# Substitutions in a minibinder for an iron chaperone

The surface this binder covers is a patch of strands and loops on an iron chaperone from Actinomycetes, where aromatic and aliphatic side chains lie beside positively charged ones. The binder has 70 residues and two helices. All structures here are computer models, and all binding effects are predicted from them rather than measured.

Target: MAQPASVEEYLAALPEDVQPVVREVRRRIAEALPTSTEKISYAIPTVLLDGRPLISYGAWKSHLGLYPVPVTVGDLEQELVPYRSTKDTLRFRYRDTIPVDLIIRVVAARAASGRDSATT

Starting binder: QSVELEIARFRLAVVKAVLPEVEEEEEEEEEEERRRGERGPSAALIRLRYLRNYLQRKLQEAKEELAAAQ

Structure prediction before any mutation:
Amino acid sequence: MAQPASVEEYLAALPEDVQPVVREVRRRIAEALPTSTEKISYAIPTVLLDGRPLISYGAWKSHLGLYPVPVTVGDLEQELVPYRSTKDTLRFRYRDTIPVDLIIRVVAARAASGRDSATT
Amino acid sequence: QSVELEIARFRLAVVKAVLPEVEEEEEEEEEEERRRGERGPSAALIRLRYLRNYLQRKLQEAKEELAAAQ
């Protein structure tokens, strides 16, 4: 498939039954990280914070993928176990209810970790 | 430099995670298209494979430079 020129172009091309939930994820990320920006990288939407890439998400035929989400510890990781797939990947099937609140918690945790690591 | 390495690590992690998604979908399409004689793998898949290999090499070179400086 041709690479979309923008996140809106990417979303507008999604199937009718998929598009609303992926638009909700996009909207909720912007709410959670109001200084973040977005672009298309690797043919999928990528969120940037402070000019650095933070997380990407892709809408595939049967699932929404979220990358990269390194394995961590604690209660959040326990909740992620049912969605773990290959190599720092989370997969959320459209057939199931997409857990948007959980996705936003992952995004927020990634953002918090990046801020802590960037300071000496 | 440290920031450049972190960005390269992010890019490689995303490419490595996205590649199987694209491969899986294109394998299904390729099989159906082959039966109808339509087309082969996409330019996007070719670029992602190239980018993965490129980033792996750059990160390995950076790791070797760091080890040599210690």
């Amino acid at each position: 498939m041709a690479q979309p020129a923008s996140v809106e172009e990417y979303l507008a091309a999604l199937p009718e039954d998929v598009q609303p939930v992926v638009r909700e994820v996009r909207r909720r990320i912007a709410e959670a990280l109001p200084t973040s920006t977005e672009k298309i990288s690797y043919a999928i939407p990528t969120v940037l914070l402070d000019g650095r890439p933070l997380i990407s998400y892709g809408a595939w035929k049967s699932h929404l993928g979220l990358y990269p989400v390194p394995v961590t510890v604690g209660d959040l990781e326990q909740e992620l176990v049912p969605y773990r797939s290959t190599k720092d990947t989370l997969r959320f099937r459209y057939r199931d209810t997409i857990p948007v609140d959980l996705i936003i918690r992952v995004v927020a945790a990634r953002a918090a970790s990046g801020r802590d690591s960037a300071t000496t | 430099q440290s920031v450049e390495l972190e960005i390269a690590r992010f890019r490689l992690a995303v490419v490595k995670a996205v590649l199987p998604e694209v491969e899986e979908e294109e394998e299904e399409e390729e099989e159906e298209e082959r039966r109808r004689g339509e087309r082969g793998p996409s330019a996007a898949l070719i670029r992602l494979r190239y980018l993965r290999n490129y980033l792996q090499r750059k990160l390995q070179e950076a790791k070797e430079e760091l080890a040599a400086a210690q």

Each variant is compared with the baseline, the best design so far. Substitutions are always in the binder.

## Y54W

Q: Tyr54, in helix 2, has no lasting contact with the target. Would Y54W hurt how the binder sticks?

A: No, no real effect is predicted. The larger tryptophan finds no partner either, so the baseline stays.

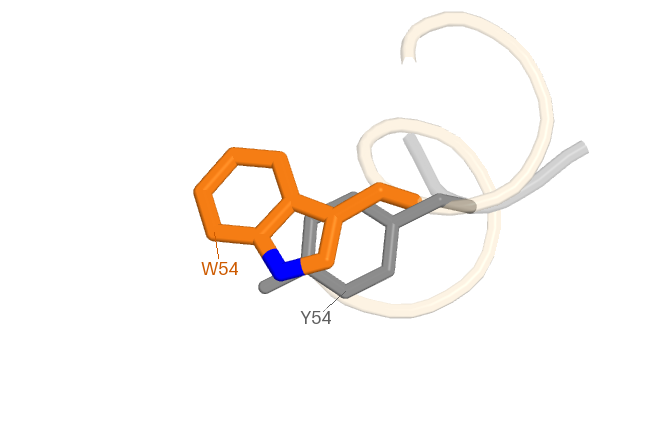
Y54W, with no target residue close enough to draw; close-ups show the old side chain in gray, the new in orange and target residues in blue. Dashes in these pictures mark polar contacts in a single prediction; some don't hold up in repeat predictions, and the text doesn't count them.

## R11H

Q: Arg11, in helix 1, rests against the target's Tyr42. What is the predicted effect of R11H on binding?

A: Neutral. Histidine keeps the contact and adds a hydrogen bond to Tyr42. Binder Glu6 forms a salt bridge with target Arg52, and binder Ile7 meets target Pro53, yet these gains do not displace the baseline.

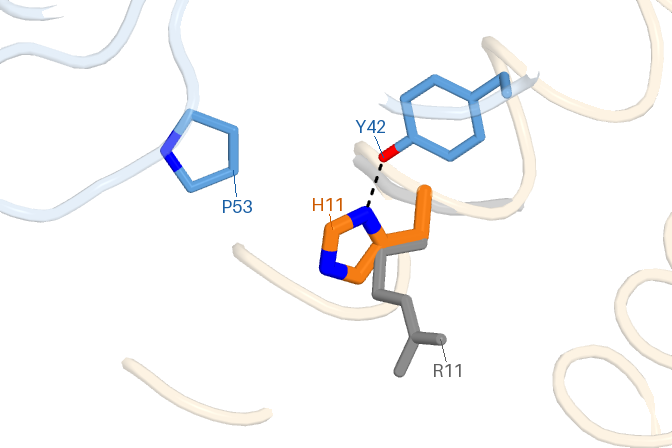
R11H with target Tyr42 and Pro53.

## V3I and E25D

Q: In helix 1, Val3 touches target Arg52, while Glu25 lies against target Trp60 and hydrogen-bonds to the backbone of Lys61. Do V3I and E25D make the association less stable?

A: No, predicted stability is about the same. Ile3 loses Arg52, and the shorter Asp25 only grazes its partners. Binder Glu28 reaches Lys61, perhaps compensating. Neither substitution is kept.

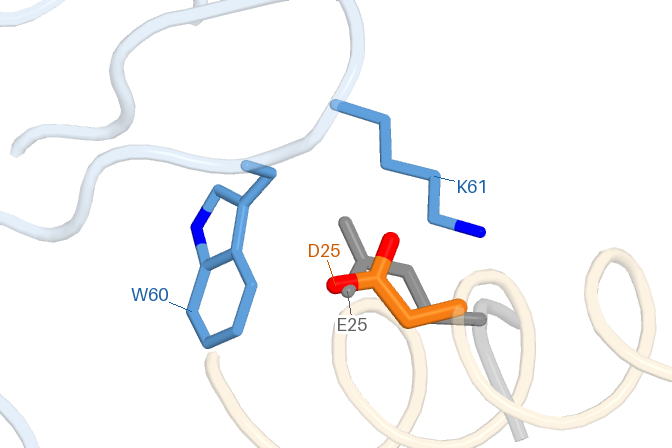
E25D with target Trp60 and Lys61.

## E29K

Q: Glu29, in helix 1, makes no persistent target contact. Would E29K hurt binding?

A: Probably not, as the prediction hardly moves. Lysine is also unengaged, which may be why reversing the charge matters little. The baseline stands.

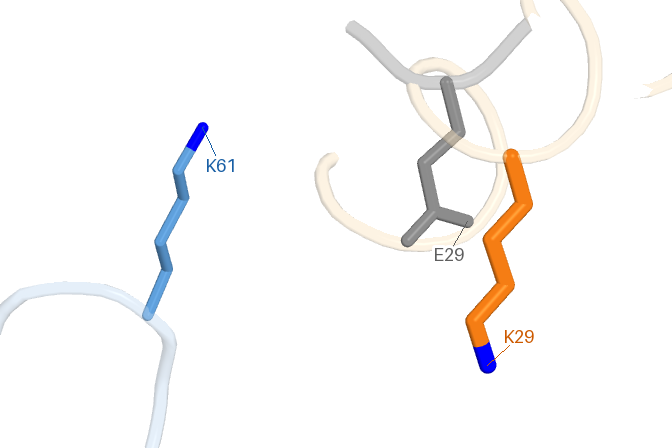
E29K with target Lys61.

## Q1E and V3I

Q: Gln1, at the binder's flexible tip, has no regular partner, and Val3 touches target Arg52. How should Q1E with V3I affect binding?

A: Neutral, by prediction. Glu1 stays free and Ile3 touches Arg52 much as valine does. The pair is dropped.

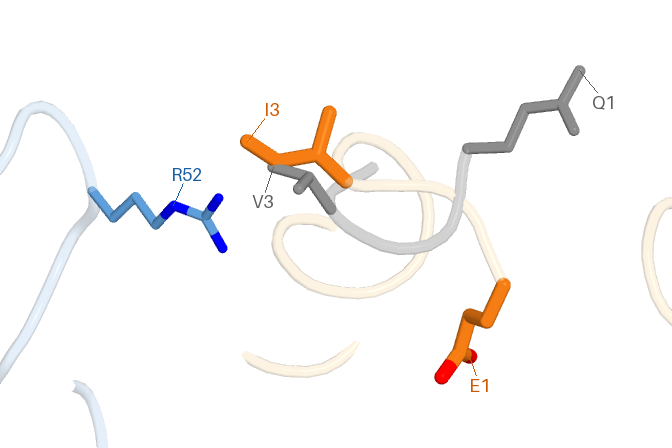
Q1E and V3I with target Arg52.

## E25D and R39G

Q: Glu25 contacts target Trp60 and the Lys61 backbone, while Arg39, in a binder loop, holds on to nothing. Do E25D and R39G destabilize the association?

A: No, modelled stability is similar. Asp25 touches both target residues without the hydrogen bond, suggesting that bond is dispensable here, and Gly39 makes no contact. The baseline is unchanged.

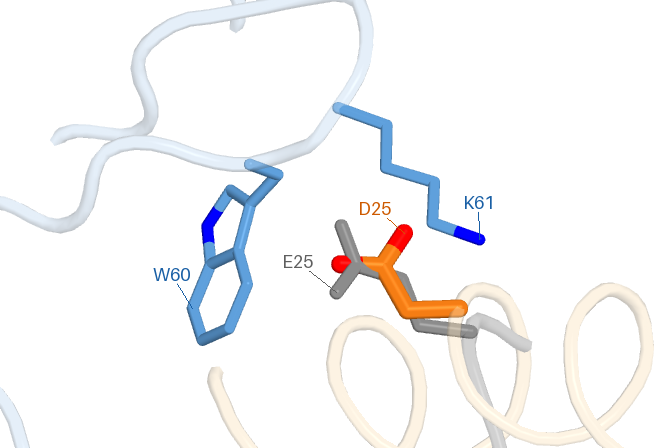
E25D with target Trp60 and Lys61.

## F10Y and E29K

Q: Phe10, in helix 1, nestles among target Pro53, Leu54, Ile55 and Pro68, while Glu29 is unengaged. Would F10Y with E29K hurt binding?

A: No, little change is expected. Tyr10 keeps most of that packing and hydrogen-bonds to target Ser56 and the Ile55 backbone, while Lys29 stays free. The cost of taking a hydroxyl out of water may cancel the new bonds. Neither is retained.

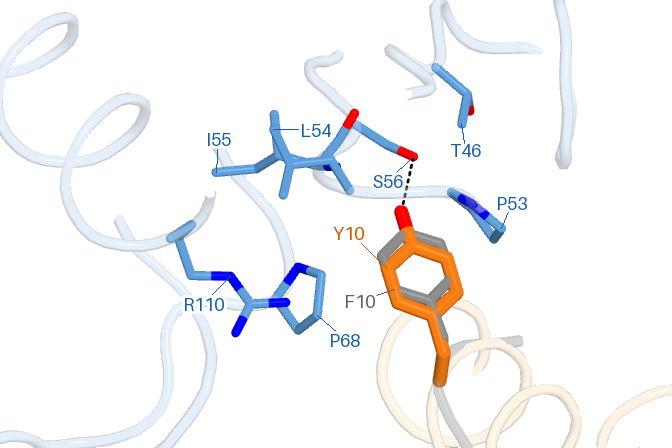
F10Y with the target site around Pro53, Leu54, Ile55, Ser56 and Pro68.

## V3H

Q: Val3 leans on target Arg52. What is the predicted effect of V3H?

A: Neutral. Histidine keeps the contact and adds a hydrogen bond to Arg52, but such bonds at an interface's edge probably compete with water. Valine stays.

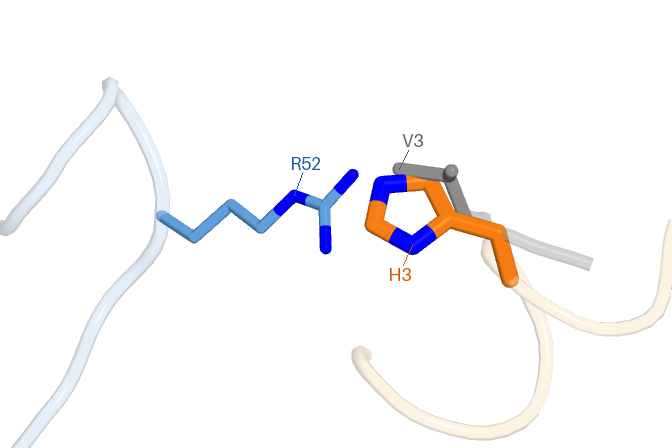
V3H with target Arg52.

## R11H and Y50K

Q: Arg11 touches target Tyr42, and Tyr50, in helix 2, has no settled contact. Do R11H and Y50K make the complex less stable?

A: No, computed stability is about level. His11 again hydrogen-bonds to Tyr42, and binder Glu6 and Ile7 again engage target Arg52 and Pro53. Lys50 adds no contact, and the baseline holds.

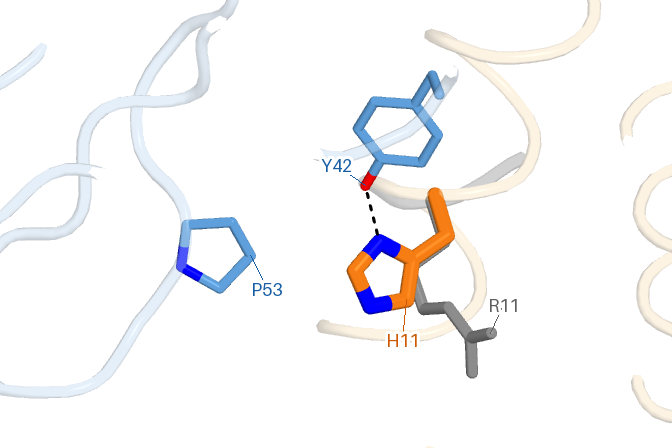
R11H with target Tyr42 and Pro53.

## I7V

Q: Ile7, in helix 1, does not consistently reach the target. Would I7V hurt binding?

A: No, the models suggest no real effect. Valine meets target Pro53, a contact apparently too minor to matter. Isoleucine stays.

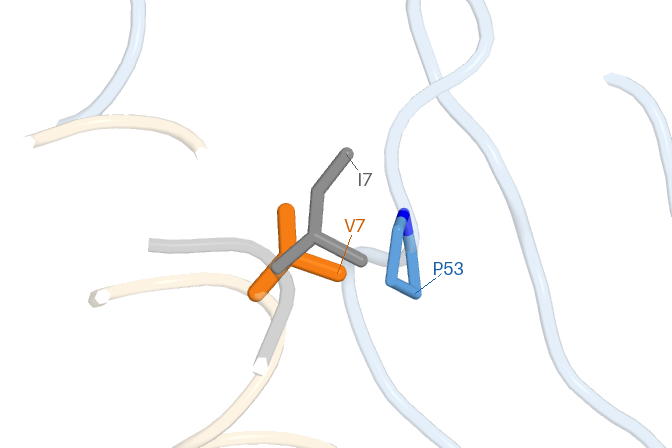
I7V with target Pro53.

## V3I

Q: Val3 sits against target Arg52. What is the predicted effect of V3I alone?

A: Neutral. Ile3 loses Arg52, while binder Ile7 picks up target Pro53. Position 3 seems to contribute little, and the baseline stays.

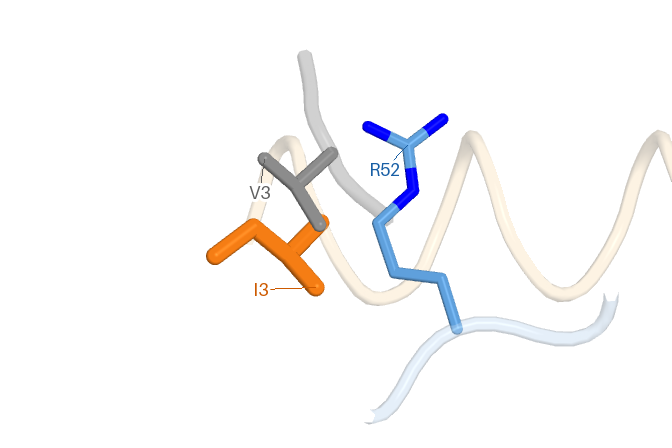
V3I with target Arg52.

## E4A

Q: Glu4, early in helix 1, lacks a stable target partner. Does E4A weaken the association?

A: No, predicted stability is much the same. Alanine has no partner either. Binder Val18 gains a contact with target Ile44, to no evident benefit, and the substitution is set aside.

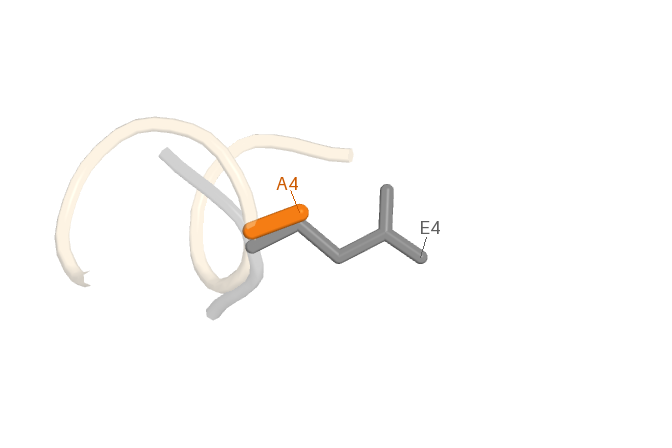
E4A, with no target residue close enough to draw.

## F10Y

Q: Phe10 fits against target Pro53, Leu54, Ile55 and Pro68. Would F10Y alone hurt binding?

A: No, no real effect is predicted. This time Tyr10 retains only Pro68, without the earlier hydrogen bonds, and binder Ile7 touches target Pro53. The contacts do not explain why the lost packing costs so little. Phenylalanine stays.

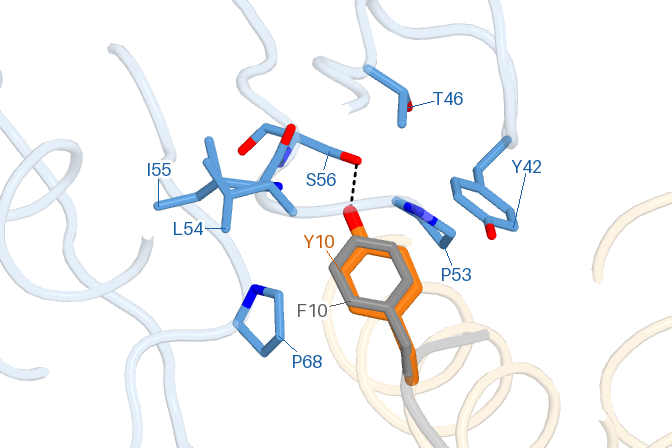
F10Y with the target site around Pro53, Leu54, Ile55 and Pro68.

## R11H and Y54W

Q: Arg11 rests on target Tyr42, and Tyr54 has no lasting contact. What is the predicted effect of R11H with Y54W?

A: Positive, and by a large margin. His11 touches and hydrogen-bonds to Tyr42, while Trp54 now reaches target Tyr42 and Gln3. Binder Leu55 takes over from Leu48 and Leu51 against Tyr42, and binder Glu6 and Glu32 form salt bridges with target Arg52 and Lys61, respectively.

Neither substitution is predicted to help alone, so the gain appears cooperative. Perhaps replacing the long arginine lets helix 2 settle differently, bringing the broad tryptophan ring against Tyr42. This variant becomes the baseline.

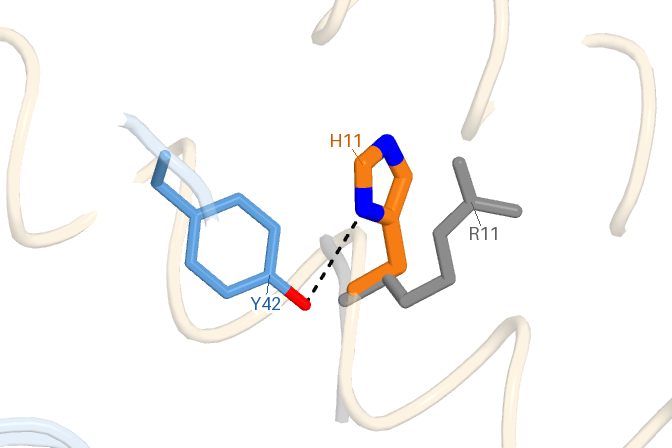
R11H with target Tyr42.

## V22A

Q: Val22, in helix 1, touches target Trp60. Does V22A make the association less stable?

A: No, it is predicted to become more stable. Alanine still touches Trp60, binder Val18 gains target Ile44, and His11 loses its hydrogen bond to target Tyr42. Alanine suits a helix better than branched valine does, and may fit more easily beside the bulky ring. V22A joins the baseline.

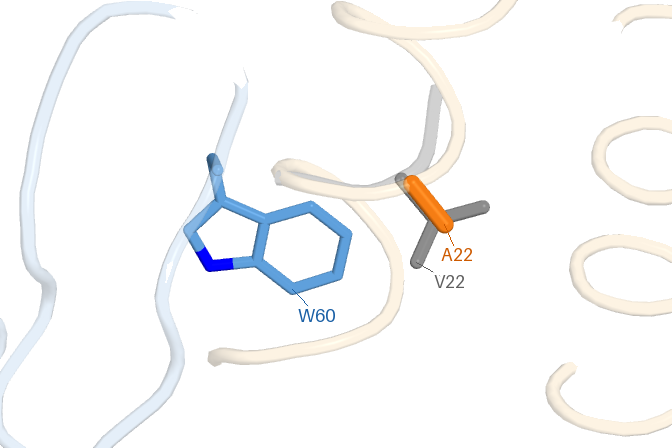
V22A with target Trp60.

## P20R

Q: Pro20, within helix 1, has no sustained target contact. Would P20R hurt binding?

A: No, it is actually predicted to help. Arg20 reaches target Thr86 and the His11 hydrogen bond returns, although binder Val18 leaves target Tyr67 and binder Glu25 leaves target Trp60. Proline cannot donate a backbone hydrogen bond, so removing it may steady the helix, and that could matter more than the new contact. P20R is carried forward.

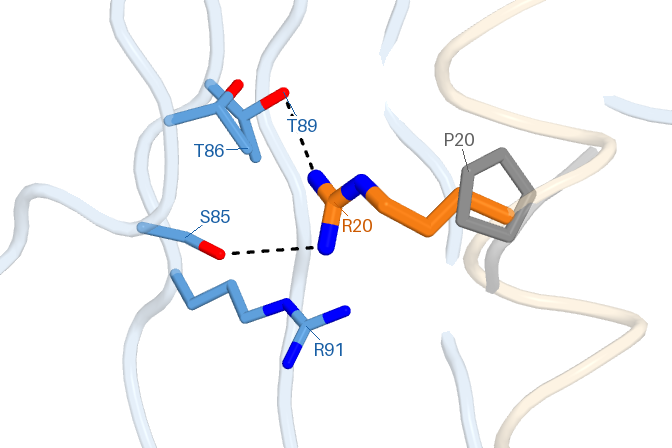
P20R with target Ser85, Thr86, Thr89 and Arg91.

## R20K and E24R

Q: Arg20 touches target Thr86, and Glu24, also in helix 1, now forms a salt bridge with target Arg91. What is the predicted effect of R20K with E24R?

A: Neutral. Lys20 only brushes Thr86, and Arg24 puts a positive charge near Arg91. Binder Glu25 regains target Trp60, but Ala22 and Leu51 lose it, and binder Glu29 loses a salt bridge with target Lys61. These mostly unfavorable changes do not explain the level outcome. The baseline stays.

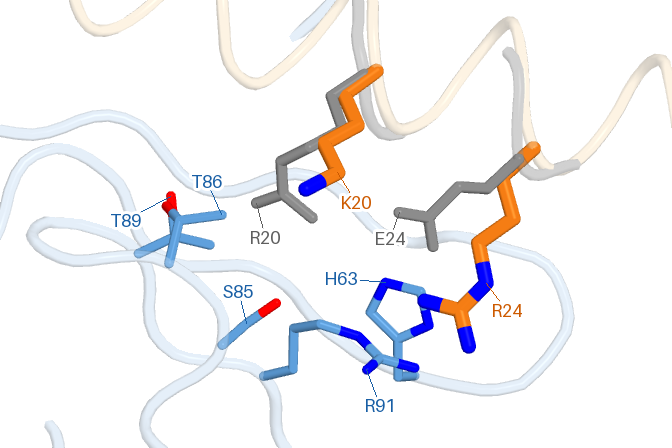
R20K and E24R with nearby target residues, including His63, Thr86 and Arg91.

## The resulting design

The best design carries R11H, P20R, V22A and Y54W. It is predicted to bind far better than the start, with a confidently modelled interface.

Final binder: QSVELEIARFHLAVVKAVLREAEEEEEEEEEEERRRGERGPSAALIRLRYLRNWLQRKLQEAKEELAAAQ

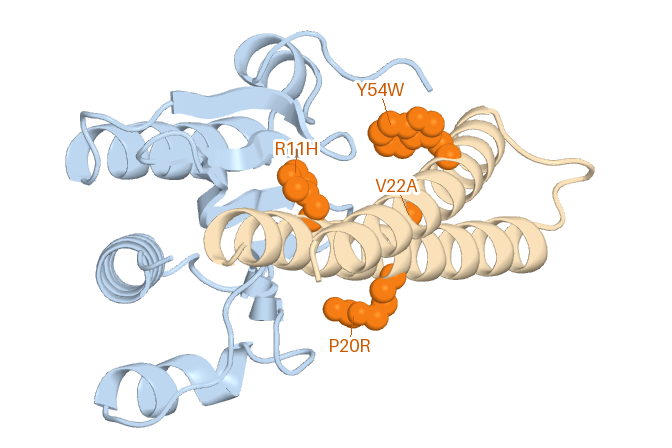
The final complex, with the target pale blue, the binder pale orange and side chains that differ from the start as orange spheres.

## What this target wants

The predictions most favor enclosing target Tyr42 from both helices, with binder His11 and Trp54 together, supported by Val14, Val15 and Leu55. They also favor small alanine at binder position 22, beside target Trp60, and a helix-friendly residue such as arginine at position 20.

The modelled interface also rests on an aromatic ring at binder position 10, near target Pro53 and Pro68, and on nonpolar Val18 against target Ile44 and Trp60. Binder Glu21 hydrogen-bonds to target His63 and Tyr67 and pairs with Arg91, though it is never varied. Further binder glutamates meet the target's positive charges: Glu6 at Arg52, Glu24 at Arg91, and Glu29 and Glu32 at Lys61.

The predictions argue against proline at position 20, valine at 22, and relying on His11 or Trp54 alone. Adding hydrogen bonds at positions 3 or 10 brings no predicted gain.